A methionine on a short helix of the cupin from Dehalogenimonas etheniformans marked the site studied here, where it formed a hydrophobic patch with a neighbouring isoleucine and residues from nearby strands and loops. A helical minibinder of 71 residues was modelled against this patch and varied by substitution. All structures and effects on binding came from structure prediction, so they are plausible estimates rather than measurements.

Target sequence: MTNEILHKSFKTPDQTMTPPNTKVEIVKLGDYTFTKYTFQPGWRWSKDIKPIMKTDFDQVPHVAYQISGRMVIKLAQGKEVEVGPDEPNIVPAGHDAWVIGNEPAVYLTVEMGTKG

Starting binder sequence: GMKEFLEEMLKIAEENKDDYLKMVQEGKKYIKKQPNLSEEEKKAGKNILLVAHYQGPESGIKEIKELLEKQ

The two are predicted to dock like this:
């Protein structure tokens, strides 16, 4: 009776947010939250988001997929990885990130469970 | 002004402290309904809701209270 295919379009998100140089579109399906980020060229977490969040690094871990564009993800301890289109990635808490190139980066995350 | 705006945001946040998605939704509705907010008030409201979304409802409330202390 609870066995059902859940689906929804990002064209009608449950929530939209527009941090600096960022569009965030959120779809909740059961216990999972799917978030699509569109980052503009020149976006960097430590430049655009850190002044709002007030932590040294992004503390949100990601289970993610790069839809388009390219980004560098840099861990607090210094290791860097460049991610590009069609690449899944798993990022631990404690990182910075920035768009490279002149195209927007589109990035999908999936989170399971509840926040707070 | 800013103090009155923040006091209303705090009321909304405390009324919705158990559901951060609802808190963000109600905060956005309140901001949208206010025809005469300054750019500073709009920015503060958006930042509060971003904090609540990523850091949780208690952090959102803390941000509001810290901004109120500056008023």
């Amino acid at each position: 009776m609870t066995n059902e295919i859940l689906h929804k379009s990002f064209k009608t998100p449950d929530q939209t947010m527009t941090p600096p140089n960022t569009k965030v579109e959120i779809v909740k399906l059961g216990d999972y939250t799917f978030t699509k980020y569109t980052f503009q060229p020149g976006w960097r977490w430590s430049k655009d988001i850190k002044p709002i969040m007030k932590t040294d690094f992004d503390q949100v871990p990601h289970v993610a997929y790069q839809i388009s564009g390219r980004m560098v993800i840099k861990l607090a301890q210094g290791k860097e990885v460049e991610v590009g289109p069609d690449e899944p990635n798993i990022v631990p808490a404690g990182h910075d990130a920035w768009v490279i190139g002149n195209e927007p980066a589109v990035y999908l995350t999936v989170e399971m469970g509840t926040k707070g | 002004g800013m103090k009155e705006f923040l006091e209303e945001m705090l009321k909304i946040a405390e009324e919705n402290k158990d559901d951060y998605l609802k808190m963000v939704q109600e905060g956005k509705k309140y901001i949208k309904k206010q025809p005469n907010l300054s750019e500073e008030e709009k920015k503060a409201g958006k930042n509060i809701l971003l904090v609540a979304h990523y850091q949780g409802p208690e952090s959102g409330i803390k941000e509001i209270k810290e901004l109120l202390e500056k008023q």

In the starting model, binder helix 3 covered the patch, with L50, Y54 and Q55 gathered around that methionine, target M53. Helix 2 lay against the strand carrying target Q15, and E63 of helix 4 formed a salt bridge with target K54. Each mutant was built from and compared with the reference, meaning the best design up to that point.

The mutant N47D/V51T/E63S scored far below the reference, and the model could not place it reliably on the target. Binder N47 and V51 had both rested against target I52, and E63 had supplied the salt bridge. Added polarity beside the isoleucine may have been costly, particularly the hydroxyl that replaced a methyl group at binder position 51, but the individual effects could not be separated.

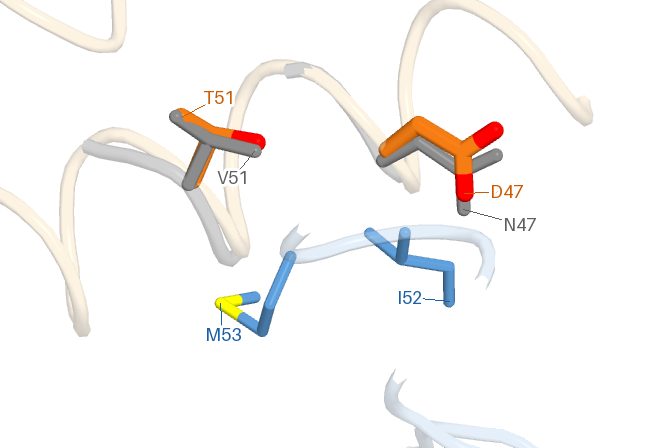
Binder V51T and N47D overlaid on the reference pose near target I52 and M53, with old side chains in gray, new ones in orange and target residues in blue. These views use one predicted model apiece and draw its polar contacts as dashes; the text goes by what most predictions agree on, which may be fewer bonds.

K46R with N47D was predicted to be tolerated, with no clear gain, and the reference was kept. In helix 3, R46 gave up the lysine's hydrogen bond to target T18 and leaned on target P20 instead, while D47 stayed against target I52. This suggested that N47D alone did not account for the previous result.

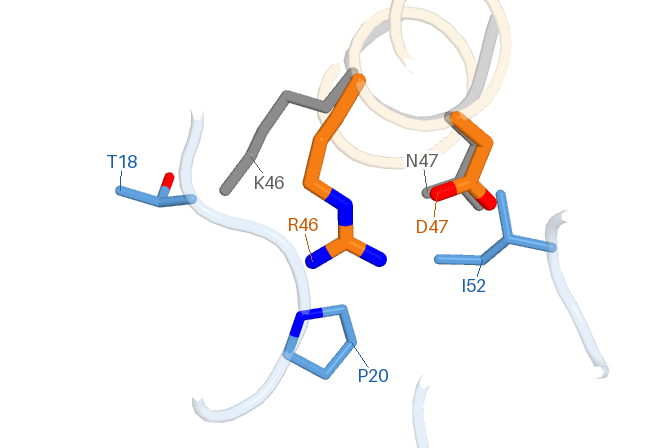
Binder K46R and N47D with target T18, P20 and I52.

Q55K was predicted to be severely damaging. The glutamine, at the end of helix 3, had lain against target M53 and hydrogen-bonded to its backbone, whereas the mutant had no dependable binding mode. Lysine can also donate a hydrogen bond, so its charge or shape may simply have fitted poorly beside the methionine.

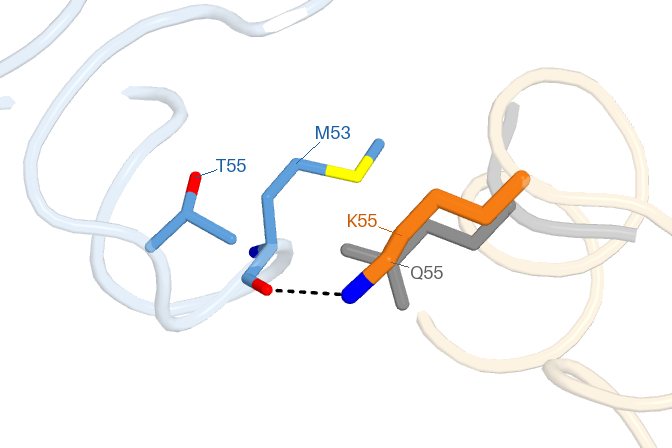
Binder Q55K with target M53 and T55.

Together, N47V, L50F and Y54F scored below the reference. Binder F50 kept the leucine's contacts with target M17, P19, I52 and M53 and also reached I49, but V47 only grazed I52. Binder F54 still lay against target Y37 and M53, although it lacked the hydroxyl that had hydrogen-bonded to Y37. Greater hydrophobicity was evidently not enough, and the lost hydroxyl was one possible cost.

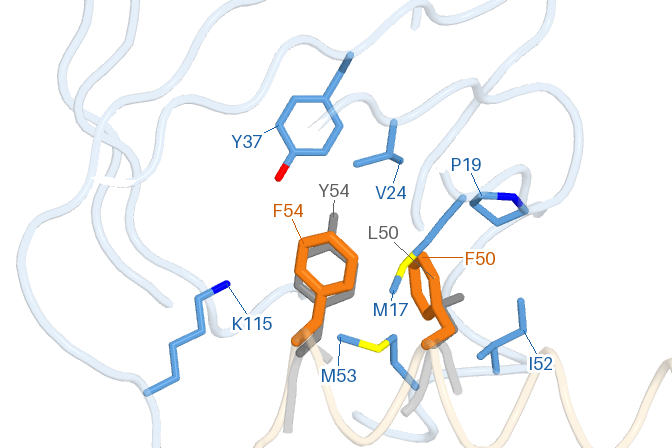
Binder L50F and Y54F among target M17, P19, V24, Y37, I52, M53 and K115.

With H53P, the design fell far below the reference. The histidine had contacted target M17, and no convincing complex emerged without it. Proline lacks an amide hydrogen and restricts the backbone, so it probably distorted helix 3 next to the central contacts.

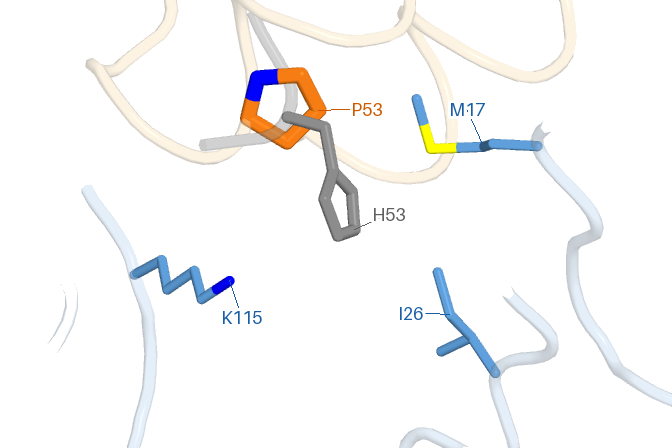
Binder H53P overlaid on the reference pose near target M17, I26 and K115.

The pair L21V and Y54V was predicted to be damaging. In helix 2, V21 settled against target I26 and K28, and new polar contacts joined binder D19 to target K28 and binder Y20 to target T33. Binder V54, however, retained only target M53 and lost Y37, while binder Q55 lost its hydrogen bond. The gains along helix 2 apparently did not make up for removing the aromatic ring.

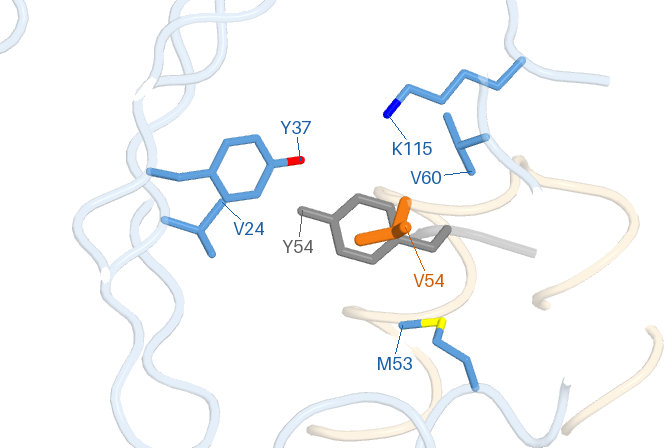
Binder Y54V with target V24, Y37, M53, V60 and K115.

A mutant carrying Y20F, K28R and Y54H scored far below the reference, and its position on the target was uncertain. Binder Y20 had touched target K115, binder K28 had hydrogen-bonded to target Q15 and the T16 backbone, and binder Y54 had engaged target Y37 and M53. Although each substitution was fairly conservative, altered hydrogen-bonding geometry on both helices may have been too much at once.

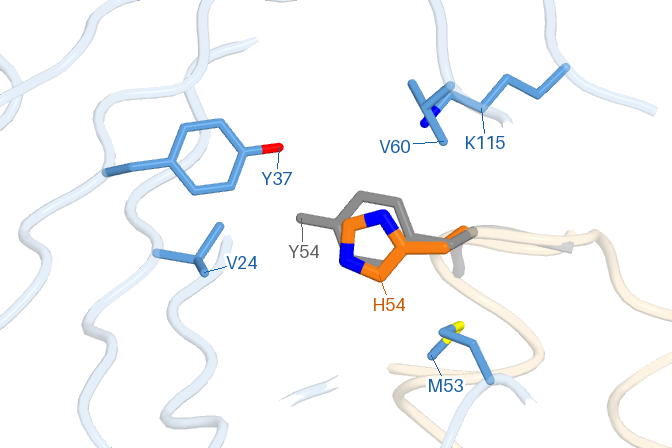
Binder Y54H overlaid on the reference pose near target V24, Y37, M53, V60 and K115.

V24A, Q25E and H53V were jointly predicted to be advantageous, and this mutant became the reference. Binder A24 still touched target Q15, and E25 remained peripheral. Binder V53 kept the contact with target M17 and added a hydrogen bond from its backbone to target K115. Elsewhere, binder L21 met target I26 and K28, binder Y54 switched its hydrogen bond from target Y37 to D58, and binder Q55 lost its bond to the target M53 backbone. The smaller side chains may have let the helices seat differently, although no single substitution could be credited.

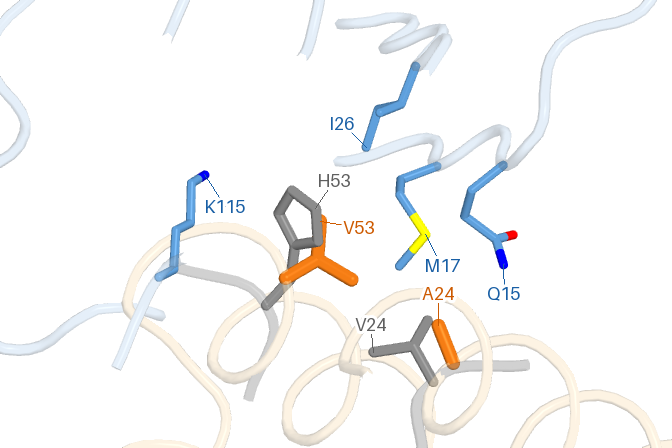
Binder H53V and V24A with target Q15, M17, I26 and K115.

Combining L50R with Q55I was predicted to be highly damaging, and no credible pose remained. Binder L50 had lain among target M17, P19 and I52, a nonpolar setting likely to disfavour a guanidinium group. The branched isoleucine may also have been a poor substitute for binder Q55 against target M53.

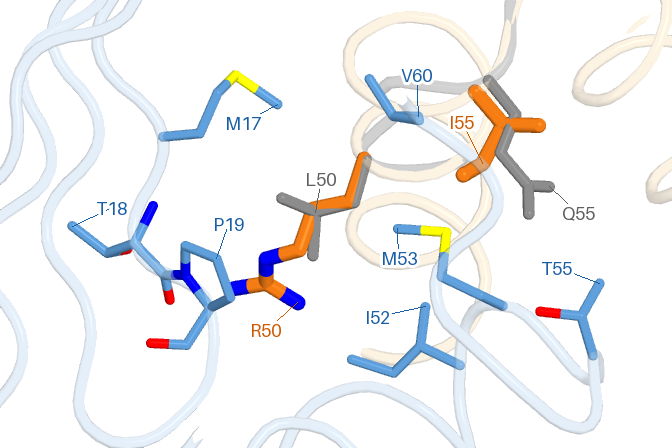
Binder L50R and Q55I overlaid on the reference pose near target M17, P19, I52 and M53.

The helix 4 mutant E58R/E63D scored above the reference and replaced it. Binder E58 had made no lasting contact, whereas R58 rested against the target's terminal G116 and shared a main-chain hydrogen bond with it. The shorter binder D63 lost the salt bridge to target K54 and only brushed I52, while binder Y20 gained a hydrogen bond to target T33. The salt bridge thus appeared dispensable, and the new contact at the chain end was a plausible source of the gain.

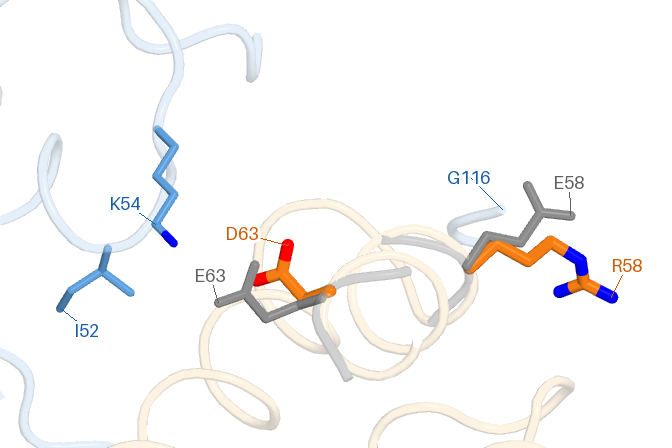
Binder E58R and E63D with target I52, K54 and G116.

L50Y was predicted to be tolerated, scoring level with the reference, and was not carried forward. The tyrosine kept target M17, P19 and M53 but exchanged I52 for V24. Binder Y54 additionally engaged target H62, and binder D63 paired with target K54. The patch appeared to have room for an aromatic ring, although the added contacts brought no net benefit.

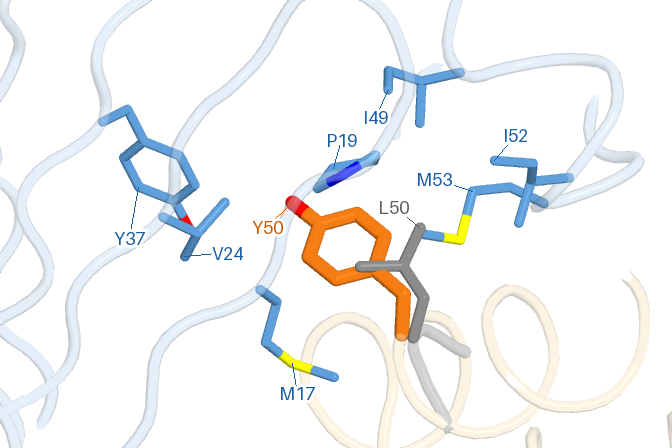
Binder L50Y among target M17, P19, V24, Y37, I49, I52 and M53.

The single substitution L21E scored far below the reference. The leucine had covered target Q15, I26 and K28, of which the glutamate retained only K28, and its carboxylate came close to target D14. Binder A24 also lost target Q15, and binder K70 approached the like-charged target K54, although a salt bridge from binder D63 to K54 formed. Repulsion from D14 and lost hydrophobic packing were the likely causes.

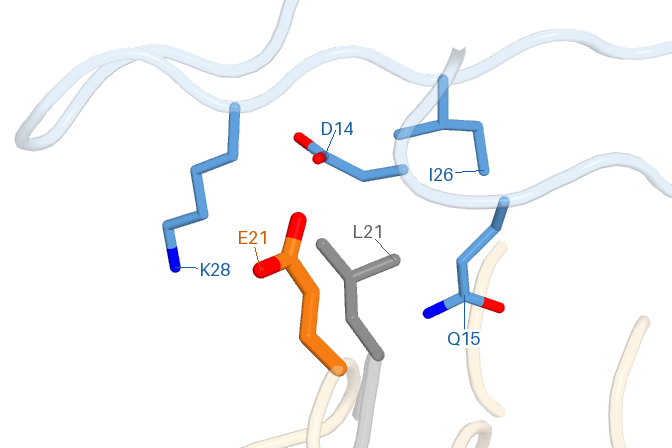
Binder L21E with target D14, Q15, I26 and K28.

For N47K with L49H, the predicted damage was large, and the model found no well-defined complex. Binder N47 had sat against target I52, while L49 had made only marginal contact with target M17. These contacts explained little, though a long cationic side chain may have been unsuitable near I52, or the leucine may have supported the binder's own fold.

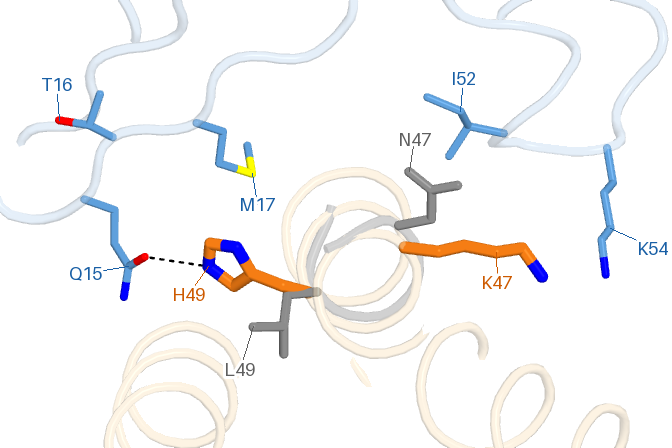
Binder L49H and N47K with target Q15, T16, M17, I52 and K54.

K28A combined with Y54L scored below the reference. Binder A28 lost the lysine's hydrogen bonds to target Q15 and T16. Binder L54 kept target Y37 and M53 and its own backbone bond to K115, but no longer reached D58 or V60. The bond from binder K46 to the target T18 backbone also disappeared. The loss of polar anchors on both helices probably contributed.

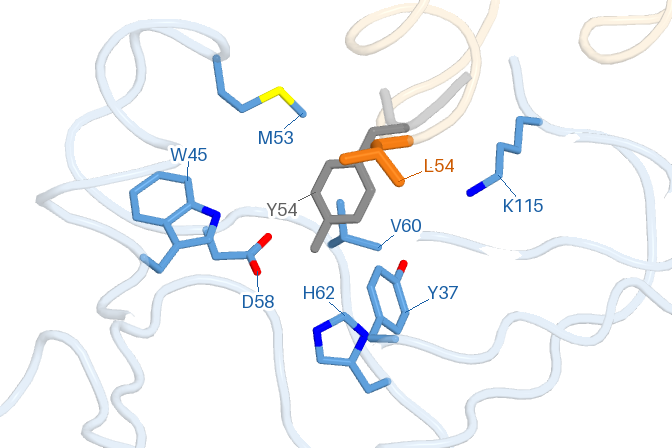
Binder Y54L with target Y37, W45, M53, D58, V60, H62 and K115.

The substitutions N47T, L50K and Q55L were together predicted to be strongly damaging, leaving the binder without a trustworthy placement. The original side chains had lined the patch around target I52 and M53. As with arginine, a charge at binder position 50 was a likely liability, but both of those mutants also replaced Q55, whose exchange for lysine had been severely damaging by itself.

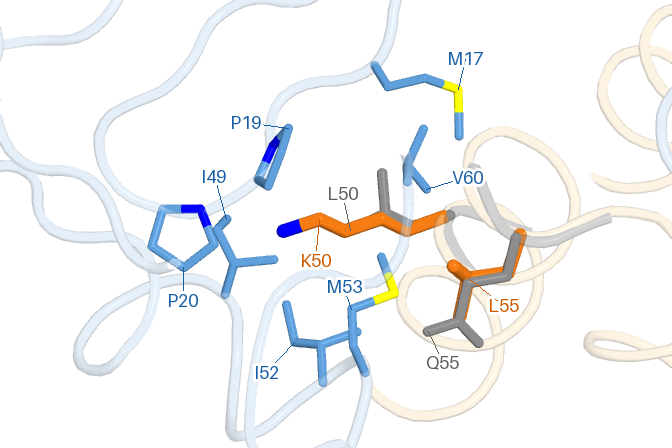
Binder L50K and Q55L overlaid on the reference pose near target M17, P19, I52, M53 and V60.

Pairing K28T with Y54D gave a design that scored below the reference. Binder T28 scarcely reached target Q15, and binder K46 again lost its bond to the target T18 backbone. Binder D54 retained target M53 and the backbone bond to K115, but lost Y37 and V60 and placed a negative charge near target D58. Repulsion where tyrosine had offered a hydrogen bond may have added to the cost of shortening both side chains.

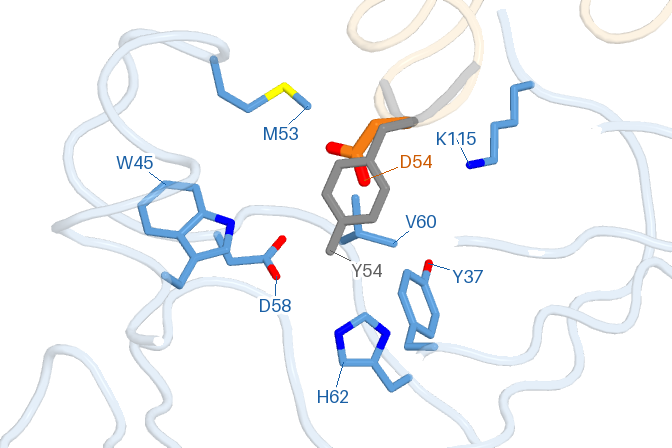
Binder Y54D with target Y37, W45, M53, D58, V60, H62 and K115.

N47D on its own was predicted to be advantageous and was adopted. The aspartate lay against target I52 just as the asparagine had, so the contacts did not explain the gain. Its earlier neutral result had come on a different background and alongside K46R.

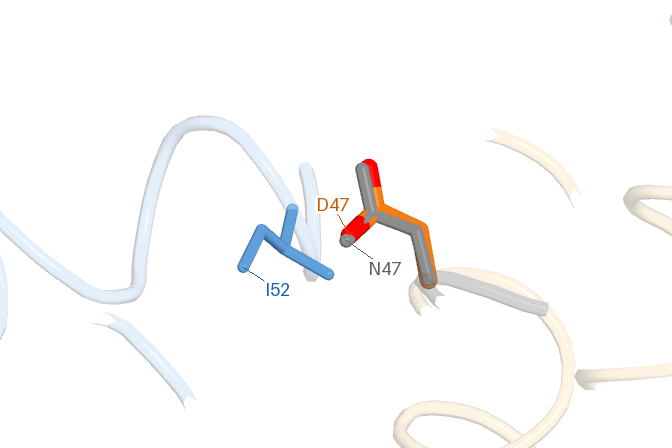
Binder N47D with target I52.

This mutant was the best design overall. It carried V24A, Q25E, N47D, H53V, E58R and E63D, scored far above the starting binder and had a confidently predicted interface.

Final binder sequence: GMKEFLEEMLKIAEENKDDYLKMAEEGKKYIKKQPNLSEEEKKAGKDILLVAVYQGPRSGIKDIKELLEKQ

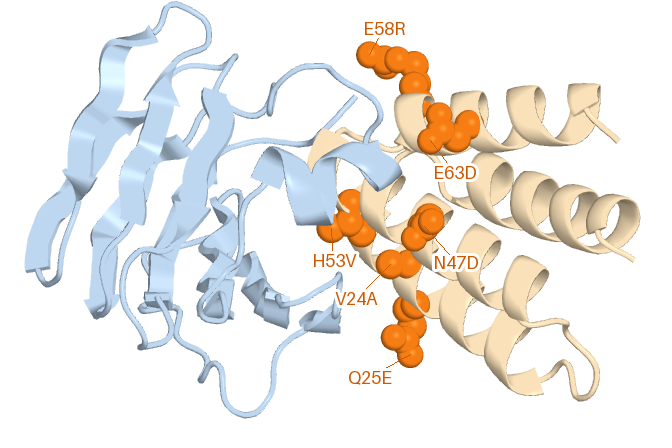
The whole final complex, with the target in pale blue, the binder in pale orange and side chains that differ from the start as orange spheres.

Overall, the predictions favoured a binder whose helix 3 covered target M17, P19, I52 and M53 with uncharged side chains: leucine or tyrosine at position 50, valine at 51 and 53, and glutamine at 55. Tyrosine was preferred at binder position 54, where it spanned target Y37, M53 and V60 and hydrogen-bonded to D58; every replacement scored lower, although none was tested alone. On helix 2, the favoured arrangement had hydrophobic L21 against target I26 and K28, a small residue at 24, and a lysine at 28 long enough to bond with target Q15 and T16. At the edges, it included binder Y20 at target T33, K46 at target T18, D47 beside target I52 and R58 at target G116. The predictions argued most directly against proline at binder position 53, lysine at 55 and an acid at 21 near target D14, and, from combined substitutions only, against a positive charge at 50 or an acid at 54.